Student: The target is an HTH luxR-type domain-containing protein from Pseudonocardiaceae: MTASPIARQRMAPGVLRTRQATVGVALLDPVPLFREGLSALVARTPGLHWAGSTRNHRAAAMLQEQHRPDVLLIDSALDPLGHFTRMLTDSDHELVVVVLLRDAHRTAEFANRMFRRGARGLVPRHAEPAQVVQAIHQAPIARRYLDPAIAPLMSMTVDGGLAPHTTGHHGQLTRREYEVLQLISEGLENRAIARELFVSVETVRTHIKGILRKLSARDRAHAVAVAFRMGLLACAPDR

The starting minibinder is: SKERELAVRNFKAAMRLEGYSEKQVELKGMMFDWVYRKDPSEAGIRRFLRVVLLFSDAEASRIIKIVKEGP

Predicted complex (target, then binder):
């Protein structure tokens, strides 16, 4: 059998090493064991390859730039306002961000925010491994991927594109005041709001005073009610 | 790079004036540095402030002045 020359011509090294298209997966998450668990899950899943993980935003931005993963999973606690997601998706239109939702972030308001910020998928952070794999596979090919546990929240939202009505005085909330108001409506106390927004508790109090004045509200519970009535906040689904 | 380093420093100063904690100043500074390296134009900075950080146009104009001239 002396077909050696023909076999070598057909077996060009670069062509033989042409990879099947696989989905590169990276993770931004603060918990070491979670990062290890996700790495192992991806490594054992056909069609996926691991591009790395990190606990901080600078390293995540560098990882995206250098390794160009197809899917970036982000712990919702590390991007509660969606600013980092928006920055990445605005600069890389092929990047697919899937947000791993903490229980505190499993609300219609948070879900809508992440999608508006350019997220392509939402899945509970403690979902079963198969649900996470499904999100990784589907989010690149769907316009918006919703894990079945999250999907009911979105189907119950009031007119999502028109829910925030800006009229007169309530359209004058600053960006910071709107962020604080959102977190108040989610039930967070001032210290939790300060942690979420990475500001001091005193700064949160100052913003609340501005919100109360601008909405003509007597207290924070009244401000939330006024905000829902005026369309500044979207209604949560009924159950 | 000296120009970029100064712009990042001035941007962080602007974020402190907005009342952000030091953790948030560092995060937003990293984000600004990343975006500025790719597009240092005023239009690029304004897009980042308006689209990513959701500042109003008036707020963005004040921040851009600080980035260019110092606090």
């Amino acid at each position: 059998m002396t077909a050696s020359p023909i076999a070598r011509q057909r077996m060009a090294p670069g062509v033989l090493r042409t990879r099947q298209a696989t989905v590169g997966v990276a993770l931004l998450d603060p918990v070491p064991l979670f990062r290890e668990g996700l790495s192992a899950l991806v490594a054992r899943t056909p069609g996926l390859h691991w591009a790395g993980s990190t606990r901080n935003h600078r390293a995540a931005a560098m990882l995206q730039e250098q390794h160009r993963p197809d899917v970036l999973l982000i712990d919702s606690a590390l991007d509660p306002l969606g600013h980092f997601t928006r920055m990445l998706t605005d600069s890389d239109h092929e990047l697919v961000v899937v947000v791993l939702l903490r229980d505190a972030h499993r609300t219609a308001e948070f879900a809508n925010r992440m999608f508006r910020r350019g997220a392509r998928g939402l899945v509970p952070r403690h979902a079963e491994p198969a649900q996470v794999v499904q999100a990784i596979h589907q989010a690149p090919i769907a316009r918006r991927y919703l894990d079945p546990a999250i999907a009911p929240l979105m189907s119950m939202t009031v007119d999502g594109g028109l829910a925030p009505h800006t009229t007169g005085h309530h359209g004058q909330l600053t960006r910071r005041e709107y962020e604080v108001l959102q977190l108040i409506s989610e039930g967070l106390e001032n210290r939790a709001i300060a942690r979420e927004l990475f500001v001091s508790v005193e700064t949160v109090r100052t913003h609340i005073k501005g919100i109360l004045r601008k909405l003509s509200a007597r207290d924070r519970a009244h401000a939330v009610a006024v905000a829902f009535r005026m369309g500044l906040l979207a209604c949560a689904p009924d159950r | 790079s000296k120009e970029r380093e100064l712009a990042v420093r001035n941007f962080k100063a602007a974020m402190r004036l907005e009342g952000y904690s030091e953790k948030q100043v560092e995060l937003k500074g990293m984000m600004f540095d990343w975006v500025y390296r790719k597009d240092p134009s005023e239009a690029g900075i304004r897009r980042f402030l308006r689209v990513v950080l959701l500042f109003s146009d008036a707020e963005a104009s004040r921040i851009i002045k600080i980035v260019k001239e110092g606090p």

Tutor: Every structure and outcome here comes from computational prediction, not from laboratory measurement.

Student: What does glutamine in place of the binder's Leu53 do?

Tutor: The predicted effect is strongly negative. Leu53, in helix 3, rests against the target's His83, and with glutamine the model finds no reliable binding arrangement. A polar amide probably covers that ring less well than a hydrophobic side chain.

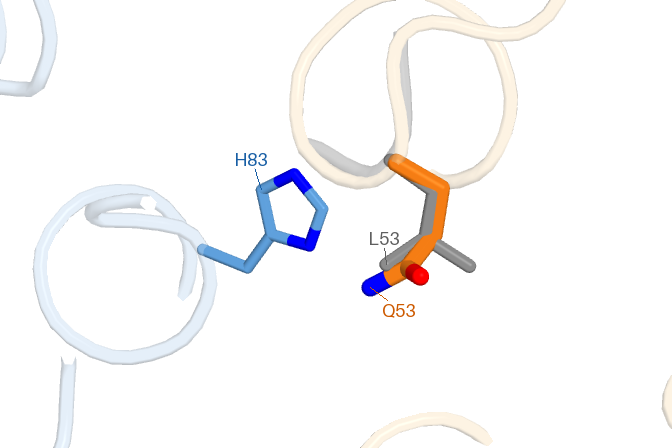
Glutamine in place of Leu53 near target His83, with the old side chain gray, the new one orange and the target blue. Here and below, any dashes link polar atoms that lie close in one sampled model; only those that persist from model to model count as bonds in the text.

Student: And glutamate in place of Gln24, in helix 2?

Tutor: Predicted affinity is much higher, and this becomes the current lead. Gln24 lies against the target's Phe198, whereas glutamate has no consistent partner. The binder shifts, and its Arg47 moves away from the target's Arg86. Easing that repulsion may help, but the contacts at position 24 do not explain the gain.

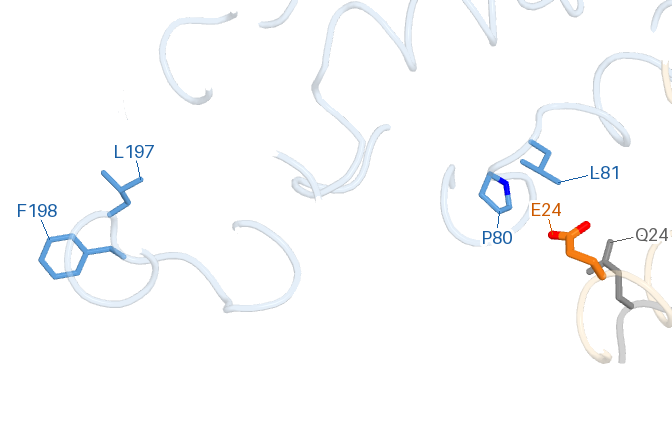
Glutamate in place of Gln24, with target Pro80, Leu81, Leu197 and Phe198.

Student: What about valine in place of Met31 together with tryptophan in place of Asp33?

Tutor: That design ranks far lower and cannot be placed with confidence. Both positions are in helix 2, where Met31 nestles among the target's His83, Phe84 and Met87, and Asp33 forms a salt bridge with the target's Arg58. Valine has less reach and tryptophan has no charge, so either replacement could be responsible.

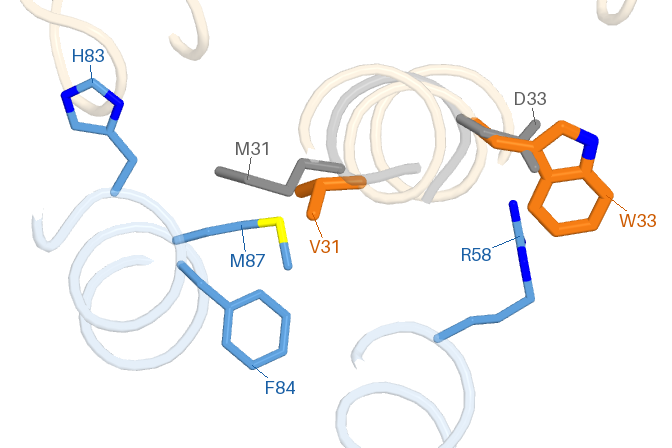
Valine in place of Met31 and tryptophan in place of Asp33, with target Arg58, His83, Phe84 and Met87.

Student: How does phenylalanine in place of Met30, on the same helix, fare?

Tutor: It is predicted to be beneficial and joins Glu24 in the current lead. Methionine touches the target's His57, Arg58 and Phe84, while the ring sits against Arg58 and Ala61. The binder moves, losing its Asp33 salt bridge, but its Glu18 now meets target Arg175 and Arg176, and its Tyr20 hydrogen-bonds to target Glu179. The rigid ring may favor an orientation that reaches this second patch.

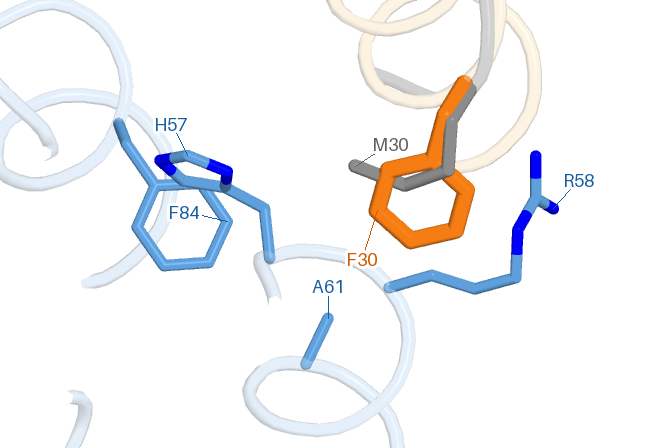
Phenylalanine in place of Met30, with target His57, Arg58, Ala61 and Phe84.

Student: This round puts asparagine in place of Glu18 and tyrosine in place of Gly19. What happens?

Tutor: The design is much less likely to bind, by the model, and has no dependable docking position. Glu18, in helix 1, leans on target Arg175 and shares a backbone hydrogen bond with target Arg176. Gly19, in the following loop, just grazes target Thr174 and Arg176. Tyrosine might crowd that turn, or asparagine might be too short, but their effects cannot be separated.

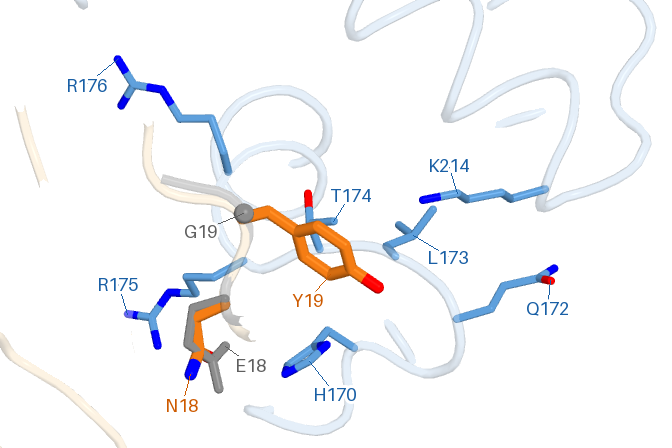
Asparagine in place of Glu18 and tyrosine in place of Gly19, with target residues including Thr174, Arg175 and Arg176.

Student: And lysine in place of Glu24?

Tutor: Predicted affinity is far lower. In the current lead, Glu24 has acquired a salt bridge with the target's Arg176, and with lysine no convincing complex emerges. Repulsion between positive charges is a plausible cause, and a preference for negative charge would also fit glutamate outranking glutamine.

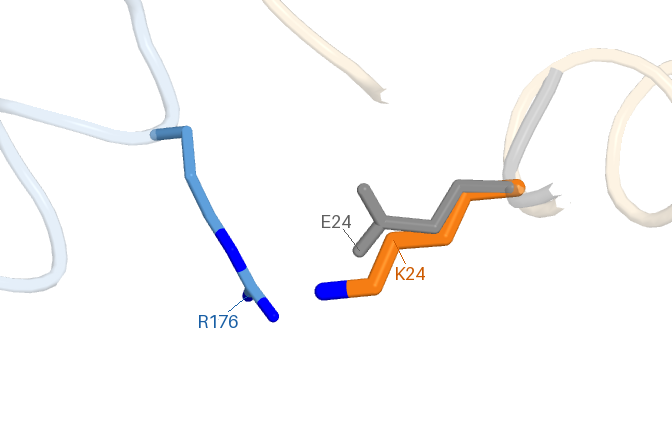
Lysine in place of Glu24, with target Arg176.

Student: What of arginine in place of Val52, plus leucine in place of Arg62?

Tutor: The pair is predicted to be strongly deleterious, leaving the binder's placement uncertain. Val52, in helix 3, fits against the target's His83, Arg86 and Met87, and its backbone hydrogen-bonds to target Arg117. The binder's Arg62, in helix 4, has no lasting contact with the target. A long positive side chain near two target arginines is the likelier culprit, though neither replacement appears alone.

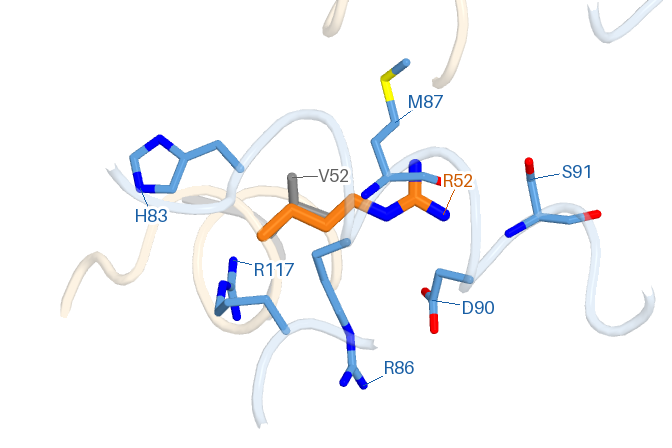
Arginine in place of Val52, with target residues including His83, Arg86, Met87 and Arg117.

Student: What does glutamine in place of Glu18 do?

Tutor: It is predicted to be neutral, so the current lead keeps glutamate. Glutamine preserves the packing with target Arg175 and the backbone bond with Arg176, adding hydrogen bonds to target Thr174 and the Arg175 backbone. The negative charge seems dispensable here.

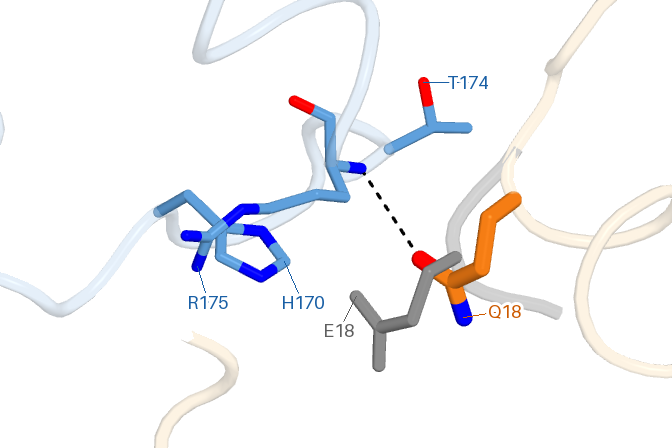
Glutamine in place of Glu18, with target His170, Thr174 and Arg175.

Student: And leucine in place of Trp34, in helix 2?

Tutor: It ranks much lower. Tryptophan spans the target's Ala61, Glu65 and Met87, but leucine reaches only Met87. The binder shifts, and although its Phe30 picks up target His57, its Glu18 and Tyr20 lose contacts with the second patch. Leucine appears too small for this surface.

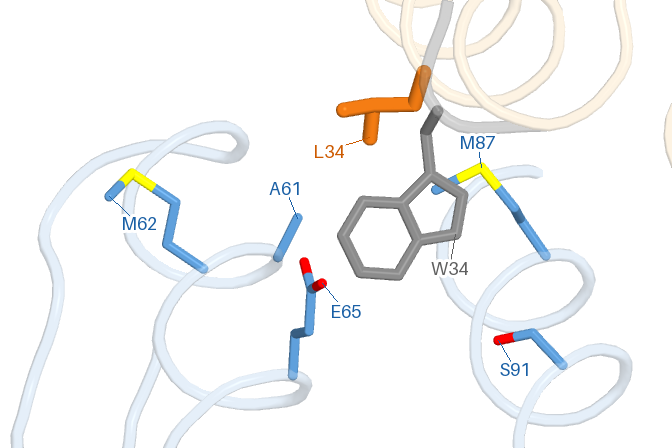
Leucine in place of Trp34, with target residues including Ala61, Glu65 and Met87.

Student: How about glutamate in place of Arg47, in helix 3?

Tutor: The predicted effect is large and negative. Arg47 forms a salt bridge with the target's Asp90, despite again lying near target Arg86. Glutamate puts a like charge beside Asp90, and the binder's Glu18 and Tyr20 lose contacts too. Turning attraction into repulsion probably accounts for the drop.

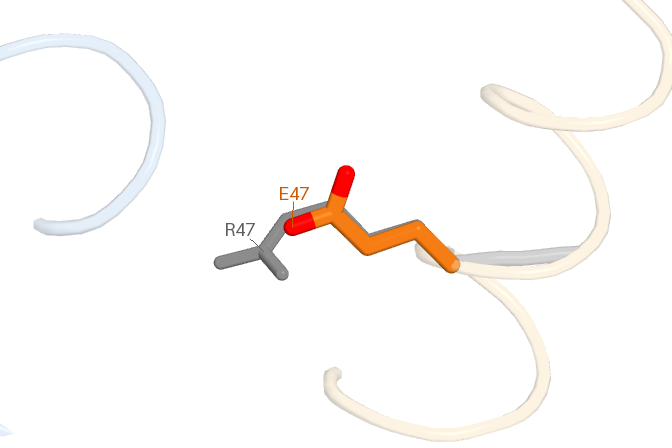
Glutamate in place of Arg47, with no target residue near enough to draw.

Student: What happens with asparagine in place of Trp34?

Tutor: Binding is far less likely, by the model, which settles on no trustworthy arrangement. Small, polar asparagine presumably cannot cover target Ala61, Glu65 and Met87 as tryptophan does. Together with leucine, it suggests that the broad ring matters.

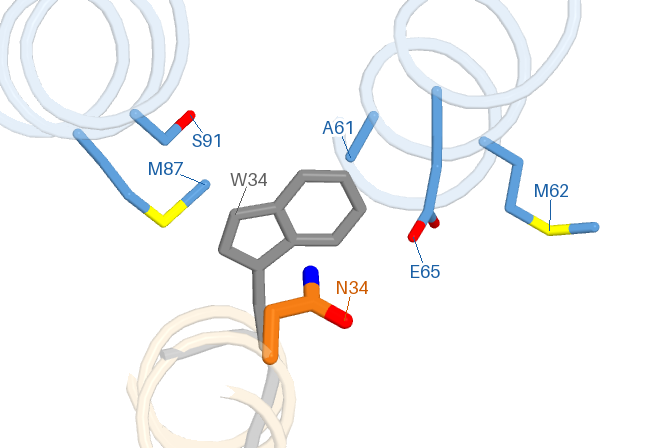
Asparagine in place of Trp34, with target residues including Ala61, Glu65 and Met87.

Student: And phenylalanine in place of Glu18?

Tutor: Predicted affinity is lower. The contacts with target Arg175 and Arg176 disappear, and the ring finds no regular partner. As the binder moves, its Glu24 and Glu59 lose their salt bridges to target Arg176 and Arg175, respectively. A flexible polar side chain, like glutamate or glutamine, seems better suited to this charged patch.

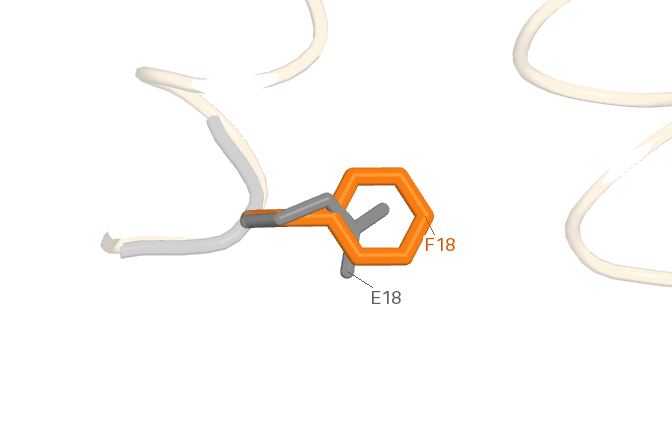
Phenylalanine in place of Glu18, with no target residue near enough to draw.

Student: What about isoleucine in place of Phe30?

Tutor: It is predicted to be deleterious. Isoleucine touches the target's His57 and Arg58, where phenylalanine touches Arg58 and Ala61. The binder shifts and regains the bridge from its Asp33 to target Arg58, but gives up the Glu18 and Tyr20 contacts. This resembles the methionine arrangement, suggesting that the ring offers more than hydrophobicity.

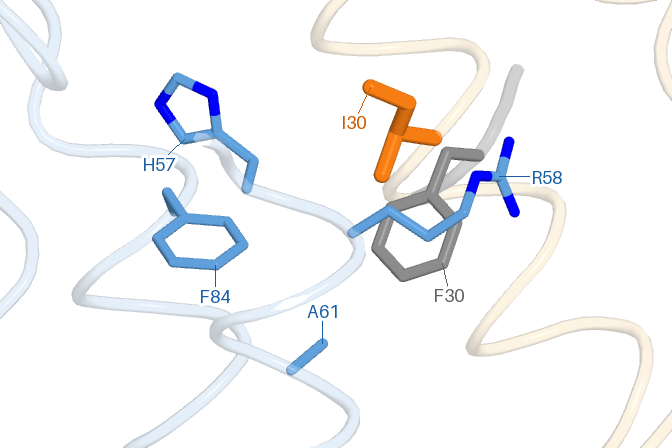
Isoleucine in place of Phe30, with target His57, Arg58, Ala61 and Phe84.

Student: This round has two loop replacements, tryptophan in place of Tyr20 and proline in place of Leu54. How does it fare?

Tutor: The predicted effect is positive, and both enter the current lead. Tyr20 contacts the target's Arg175 and Glu179, whereas tryptophan settles against Leu81, Arg176 and Phe198. In the shifted complex, the binder's backbone hydrogen-bonds through Gly19 to target Ser200 and Thr203, and through Ser21 to target Phe198. The binder's Glu18 contacts and Glu24 salt bridge are lost. Proline touches target Arg117 just as leucine does. The visible changes cluster around Trp20, but either replacement could contribute.

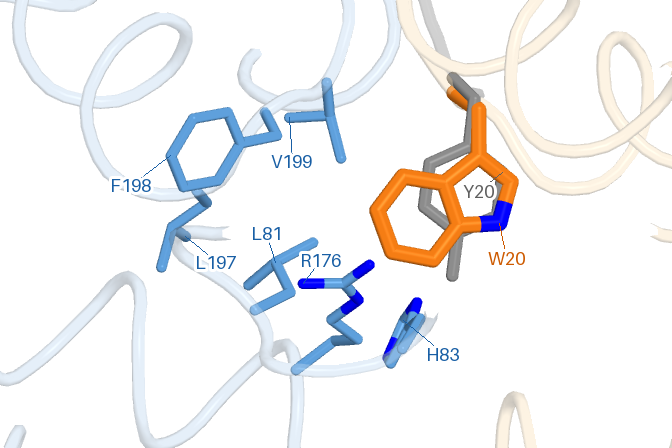
Tryptophan in place of Tyr20, with target residues including Leu81, Arg176 and Phe198.

Student: And histidine in place of Arg47?

Tutor: It ranks about the same, so arginine stays. Histidine trades the salt bridge with target Asp90 for a hydrogen bond and packing against that residue, while the binder's Ser21 gains contact with target Val199. A hydrogen-bonding partner for Asp90 apparently suffices.

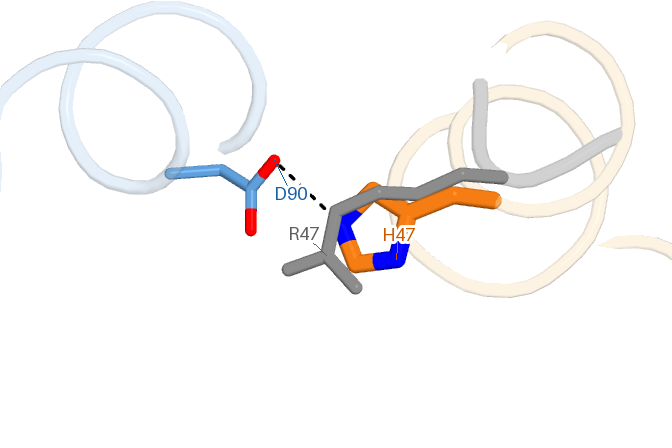
Histidine in place of Arg47, with target Asp90.

Student: Which design comes out best overall?

Tutor: The one with tryptophan in place of Tyr20, glutamate in place of Gln24, phenylalanine in place of Met30 and proline in place of Leu54. It ranks far higher than the start, with a confidently predicted interface: SKERELAVRNFKAAMRLEGWSEKEVELKGFMFDWVYRKDPSEAGIRRFLRVVLPFSDAEASRIIKIVKEGP

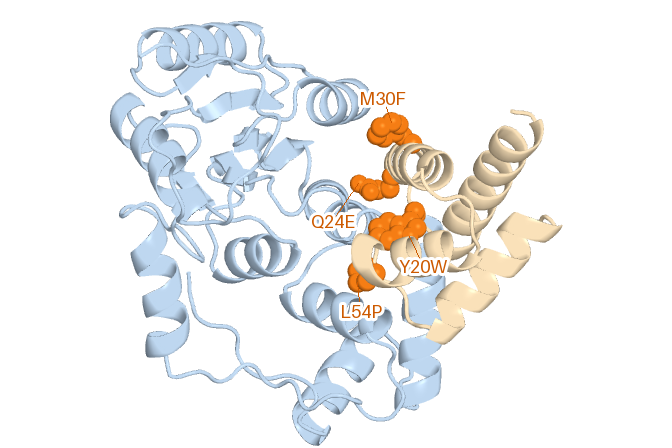
The whole final complex, with the target pale blue, the binder pale orange and side chains that differ from the start as orange spheres.

Student: So what does this target want from a binder?

Tutor: The predictions favor a hydrophobic face on helices 2 and 3. Aromatic Phe30 covers the target's His57, Arg58 and Ala61, and broad Trp34 reaches across target Ala61, Met87 and Ser91. The binder's Met31, Val52 and Leu53 gather around target His83, though of these only Leu53 is replaced on its own.

Around that face, they favor glutamate at binder position 24, which ends up against target Phe198, and arginine or histidine at 47, facing target Asp90. They also favor Trp20 and Pro54 as a pair, with the backbone on either side of Trp20 bonding to the target around Phe198 and Ser200.

They argue against shrinking Trp34, removing the ring at 30, putting polar side chains into the hydrophobic face, and placing a positive charge at 24 or a negative one at 47.